Target, a DUF86 domain-containing protein from Planctomycetota: MNPEDQIRLRHMLDAAMEIQQYAQSSIRQDLNRDKKLVHSLVRLLEIIGKAASQTSKQLRDNVPSIPWPVLIGMRNRLIHAYFSINLDVVWSTSTEDIPPLIEELSKLFNKHYENNQ

Starting design, a 92-residue minibinder: NLNKDEAMRHFERIIALGKELGFDAIPDAMLKLFLENGVEEAPAFMNAAGAAVLSGDEEAGQEIIESLSEEELEELKEVQKQLIEELEKEAQ

The target site comprised the helical residues Val38, His39, Val42, Glu46, Arg75 and Asn76, and a loop running from Ile79 to Ile85. The starting binder met it with helices 2, 3 and 5, and its Asp28 formed a salt bridge with target Arg75. Every structure and binding outcome here was computed rather than measured.

## Mutant 1

The interaction made by the M30L, L31W, F34Q mutant was predicted to be far weaker than that of the starting design, the first incumbent. In helix 2, Met30 had rested on target Ile79 and Tyr82, Leu31 on Val42 and Glu46, and Phe34 on His39, Val42, Phe83 and Ile85. The mutant could not be placed reliably, but reshaping this nonpolar face may have spoiled the fit.

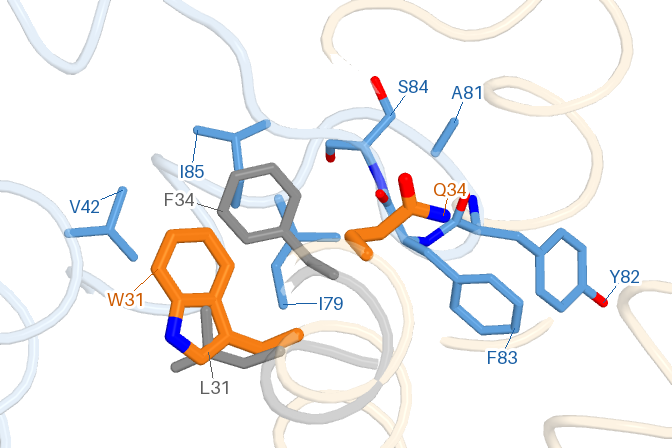
L31W and F34Q overlaid on the earlier pose, with old side chains gray, new ones orange and target residues, including Val42 and Phe83, blue. Dashes in these pictures mark polar contacts in a single prediction; a bond that most other predictions lack is treated as absent in the text.

## Mutant 2

Bearing N37R, V39I and G50M, the binder was predicted to bind far less strongly. Asn37 had only grazed target Phe83, Val39 the helix around target Val38, and Gly50 target Tyr82. All three replacements added bulk, but without a dependable pose the loss went unexplained.

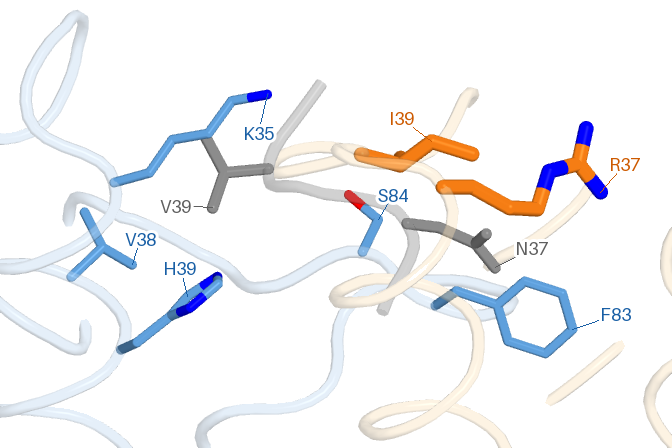
V39I and N37R overlaid on the earlier pose, near target Val38, His39 and Phe83.

## Mutant 3

Against the incumbent, the D24E, L35V, L76K mutant lost heavily on predicted affinity. Asp24 had brushed target Arg75, while Leu35 had lain against target His39 and Leu76 against target Tyr82. The new pose was uncertain; shortening one leucine and swapping the other for a charge may have cost nonpolar contact.

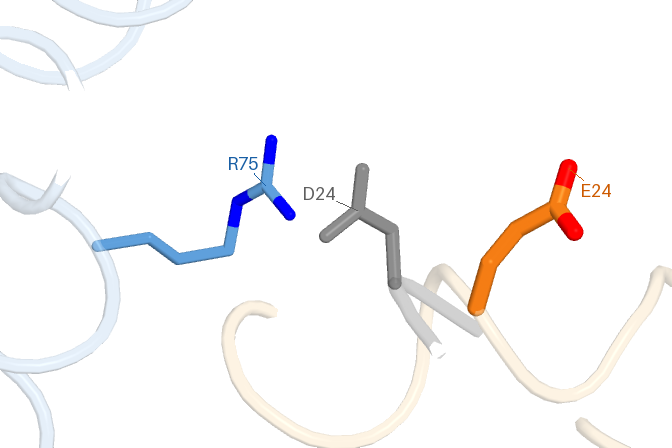
D24E overlaid on the earlier pose, beside target Arg75.

## Mutant 4

The modelled interaction of the M30Y, Q82N, L83M mutant lost much of the incumbent's strength. Binder Met30 and Leu83 had both touched target Tyr82, and binder Gln82 had skimmed target Phe83. No trustworthy pose emerged, though the surroundings of that tyrosine may have been disturbed.

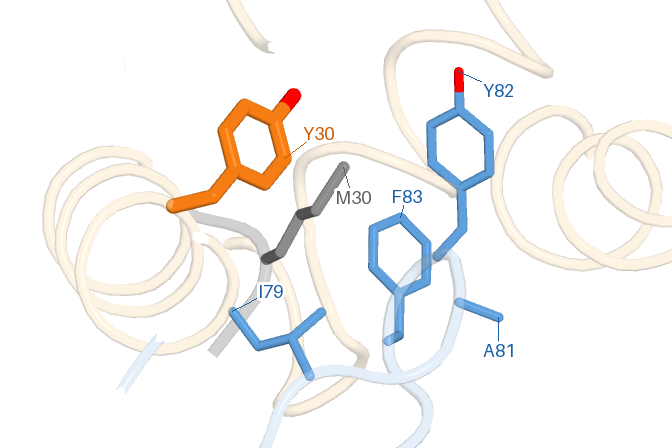
M30Y overlaid on the earlier pose, near target Ile79 and Tyr82.

## Mutant 5

With L33F, E41Q and N47M, the binder was expected to hold the target far less tightly. Leu33 had leaned on target Phe83 and Asn47 on target Ala81, while Glu41 had no lasting contact. The mutant's placement was too uncertain to reveal a cause.

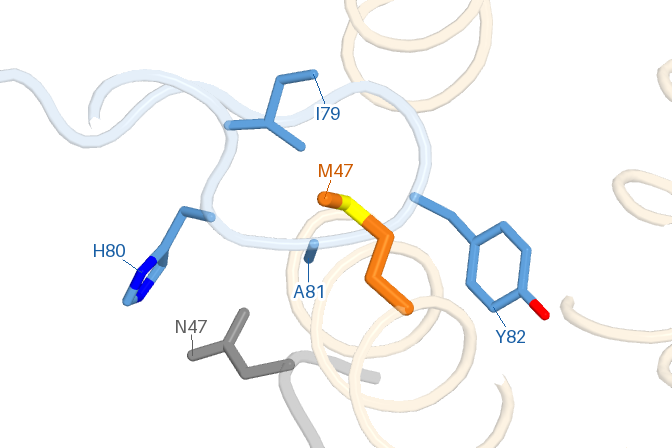
N47M overlaid on the earlier pose, near target His80 and Ala81.

## Mutant 6

Against the incumbent, the V39Q, A49E, G50T mutant won on predicted affinity by a wide margin. All three positions had been marginal contacts. Gln39, in a binder loop, now lay against target Ser84 and Ile85 and hydrogen-bonded to the Ile85 backbone. In helix 3, Glu49 met target Tyr82, while Thr50 touched Ala81 and Tyr82 and bonded to the Tyr82 backbone.

Binder Leu54 also gained target Asn76 and Ile79, and Met30 gained target Phe83, though Asn47 left Ala81. Polar side chains plausibly suited the loop's exposed backbone. The substitutions were carried forward together as the new incumbent.

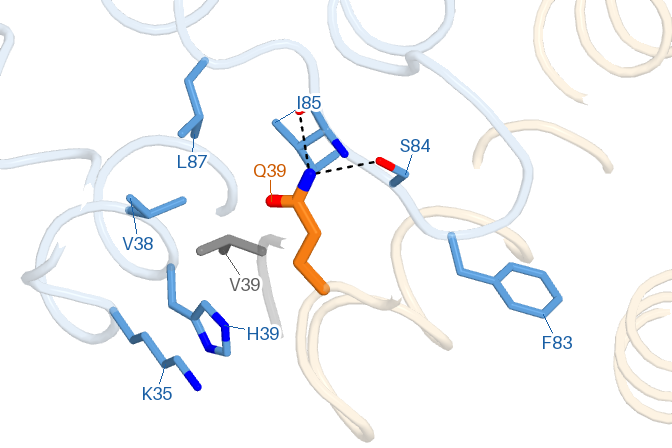
V39Q among target Val38, His39, Ser84 and Ile85.

## Mutant 7

The interaction made by the D24S, L33Y, L76M mutant was computed to be much weaker than the incumbent's. Asp24 had by now formed a salt bridge with target Arg75, which neutral serine could not keep, and the two leucines had touched target Phe83 and Tyr82. The lost charge was a possible cause, but no reliable pose supported it.

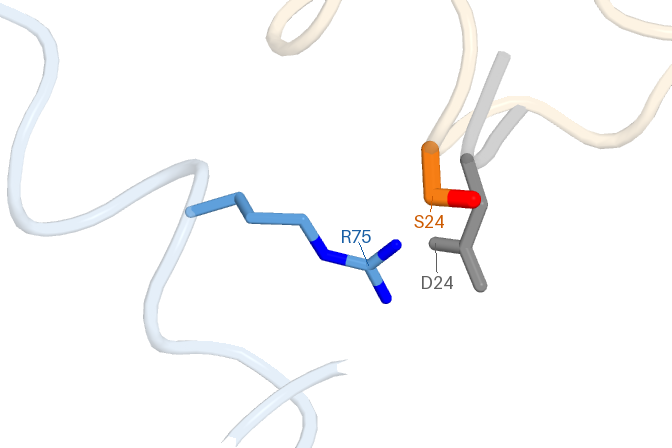
D24S overlaid on the earlier pose, beside target Arg75.

## Mutant 8

Bearing T50Y, L54I and Q80F, the binder was predicted to bind far more weakly. Thr50 had bonded to the backbone of target Tyr82, Leu54 had covered target Asn76 and Ile79, and Gln80 had just reached Tyr82. The pose was unresolved; a tyrosine may have been too large for the threonine's place.

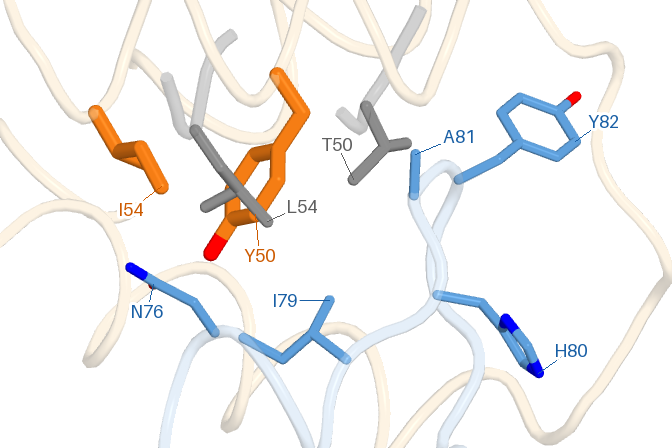
T50Y and L54I near target Asn76, Ile79, Ala81 and Tyr82.

## Mutant 9

Against the incumbent, the F34A, A51K, L83F mutant won plainly on predicted affinity. Ala34 gave up the phenylalanine's contacts with target His39 and Val42, kept Phe83 and Ile85, and added Ser84. Lys51 hydrogen-bonded to the backbone of target Asn76 and Ile79, where alanine had made no steady contact; a lysine amine suits exposed carbonyls. Binder Phe83 kept the leucine's contact with target Tyr82 but not with target Phe83.

Elsewhere, binder Ile14 reached target Tyr82, Leu35 reached Ile85, and the Ala42 backbone bonded to His80, while Gln39 and Thr50 lost their hydrogen bonds. The smaller residue 34 may have let the loop resettle, though no substitution was tested alone. This mutant became the incumbent.

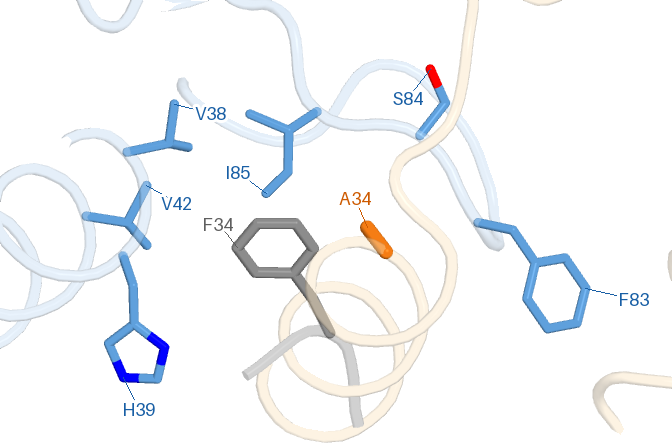
F34A near target His39, Val42, Phe83, Ser84 and Ile85.

## Mutant 10

The modelled interaction of the Q39R, E40G, F83V mutant lost strength against the incumbent. Arg39 left target Ser84 but made a backbone-to-backbone bond with target Phe83, and Gly40 kept the backbone bond to Ser84. Binder Val83 still touched target Tyr82. Although Thr50 regained Tyr82, binder Ile14 lost it and Ala42 lost its bond to target His80, so the loop was perhaps less well enclosed.

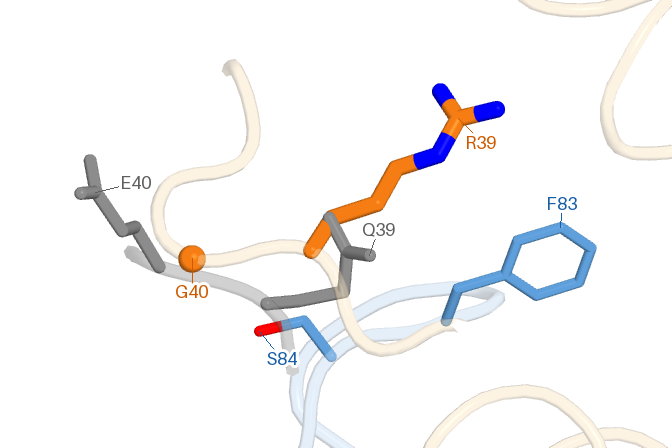
Q39R and E40G beside target Phe83 and Ser84.

## Mutant 11

Bearing L31V, A34G and E49Q, the binder bound with about the same predicted strength, and the incumbent stayed. Val31 kept target Arg75, Ile79 and Ile85 but lost Val42 and Glu46. Gly34 only skimmed the target loop, and Gln49 lost the glutamate's hydrogen bond to target Tyr82. Binder Thr50 regained its bond to the Tyr82 backbone, which may have compensated, or the lost contacts may have mattered little.

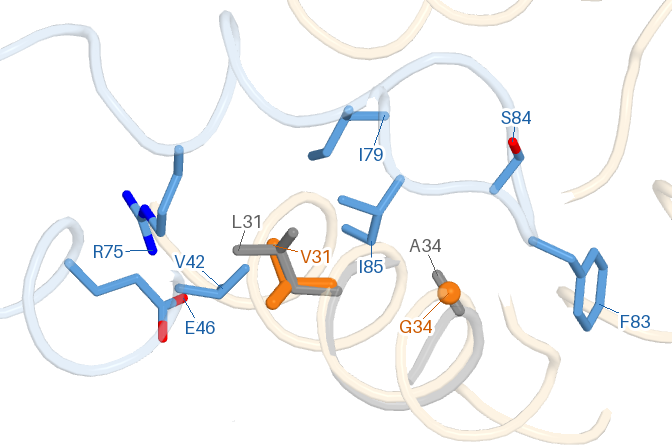
L31V and A34G near target Val42, Arg75, Ile79 and Ile85.

## Mutant 12

Against the incumbent, the M30V, A34L, K51L mutant lost heavily on predicted affinity and had no credible pose. Met30 had touched target Ile79 and Tyr82, and Ala34 target Phe83 to Ile85. Leucine could not reproduce the bonds from Lys51 to the target backbone, which may have contributed.

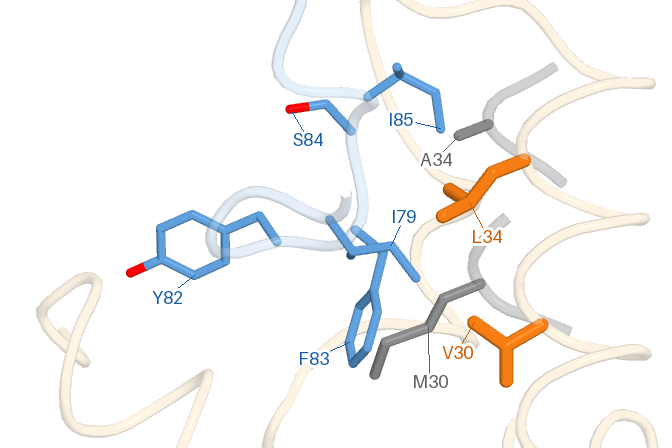
A34L and M30V near target Ile79, Tyr82, Phe83 and Ile85.

## Mutant 13

The interaction made by the M30F, T50A, L54D mutant was predicted to weaken sharply. Met30 and Leu54 had shared target Ile79, and Thr50 had rested on target Ala81. The pose was unreliable, but a rigid ring and a carboxylate may both have been poor neighbours for that isoleucine.

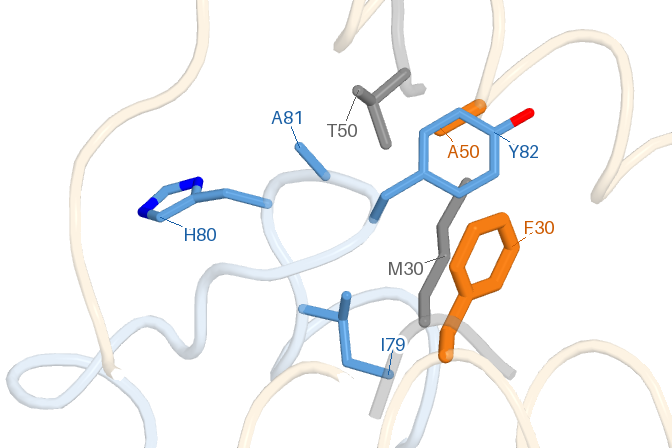
M30F and T50A near target Ile79, Ala81 and Tyr82.

## Mutant 14

With D24V, M30I and E40W, the binder was computed to bind much less strongly. Valine removed the charge paired with target Arg75, isoleucine put a branched side chain where Met30 had met target Ile79 and Tyr82, and tryptophan replaced Glu40, whose backbone had bonded to target Ser84. Lacking a firm pose, these effects could not be separated.

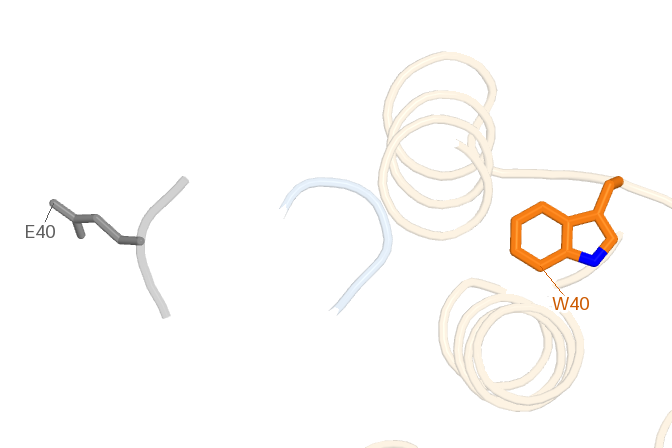
E40W overlaid on the earlier pose, with no target residue close enough to draw.

## Mutant 15

Against the incumbent, the N37A, A42I, N47Y mutant lost by a wide margin on predicted affinity. Ala37 settled onto target Phe83, and Ile42 touched target His80, Ala81 and Ser84. However, position 42 no longer bonded to His80, and Tyr47 lacked the asparagine's bonds to that histidine and its backbone. Binder Glu40 and Glu49 also lost hydrogen bonds. Added nonpolar contact apparently did not repay the polar losses.

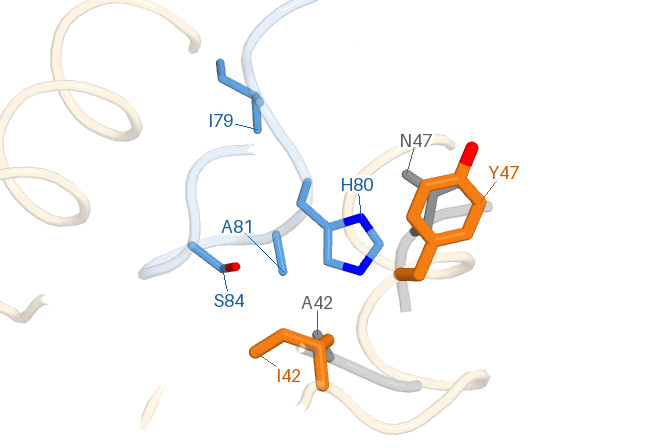
A42I and N47Y near target His80, Ala81 and Ser84.

## Mutant 16

The modelled interaction of the Q39L, E40R, F83L mutant was far weaker than the incumbent's. Leu39 moved from target Phe83 and Ser84 to Val38 and Ile85, while Arg40 kept the backbone bond to Ser84 and added target Phe83. Binder Leu83 still met target Tyr82, but Ile14 lost that contact and Ala42 lost its bond to His80. These changes hardly explained so large a drop.

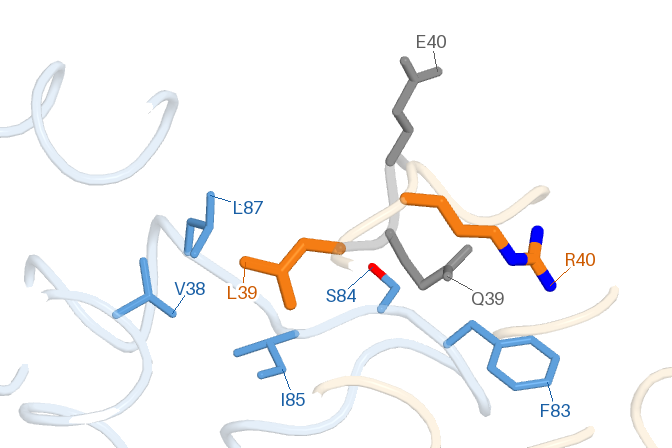
Q39L and E40R near target Val38, Phe83, Ser84 and Ile85.

## Mutant 17

Bearing P27Q, K51A and V79W, the binder was predicted to bind far less strongly. Gln27 added hydrogen bonds to target Arg75 and Asn76, where proline had simply touched Arg75, and Trp79 kept the valine's contacts with target Tyr82 and Phe83. Ala51 lost the lysine's bonds to the target backbone, and binder Ile14, Leu31 and Gln39 also shed contacts. The missing lysine or the bulky tryptophan may have outweighed the new bonds.

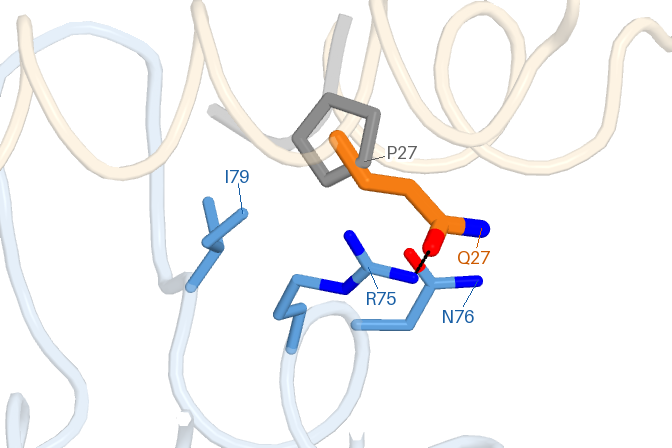
P27Q near target Arg75, Asn76 and Ile79.

## Final design

Mutant 9 was the best overall, carrying F34A, V39Q, A49E, G50T, A51K and L83F. Its interface was modelled with confidence, and its predicted binding far exceeded that of the start.

Final sequence: NLNKDEAMRHFERIIALGKELGFDAIPDAMLKLALENGQEEAPAFMNAETKAVLSGDEEAGQEIIESLSEEELEELKEVQKQFIEELEKEAQ

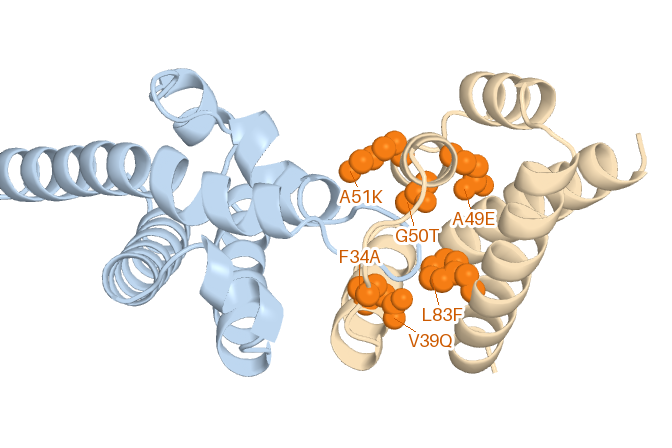
The final complex, with the target pale blue, the binder pale orange and side chains that differ from the start as orange spheres.

## What the predictions favored

The predictions favored enclosing the target's Ile79 to Ile85 loop. Its Tyr82 and Phe83 took mostly nonpolar partners, including binder Ile14, Met30, Leu33, Val79 and Phe83, while binder Leu31 and Leu54 covered target Ile79. Polar groups served the loop's edges: binder Lys51 at the backbone of target Asn76 and Ile79, Asn47 at His80, and the Glu40 backbone at Ser84. Binder Asp24 and Asp28 paired with target Arg75.

Gln39, Glu49 and Thr50 were favored as a group. Position 34 did well with alanine and tolerated glycine, in a mutant that also accepted Val31 and Gln49. Every mutant that replaced Met30, Asp24, Asn47, Thr50, Lys51 or Leu54 fared far worse, although always alongside other substitutions. The predictions therefore favored keeping those residues, and avoiding bulky replacements that cost hydrogen bonds to the target loop.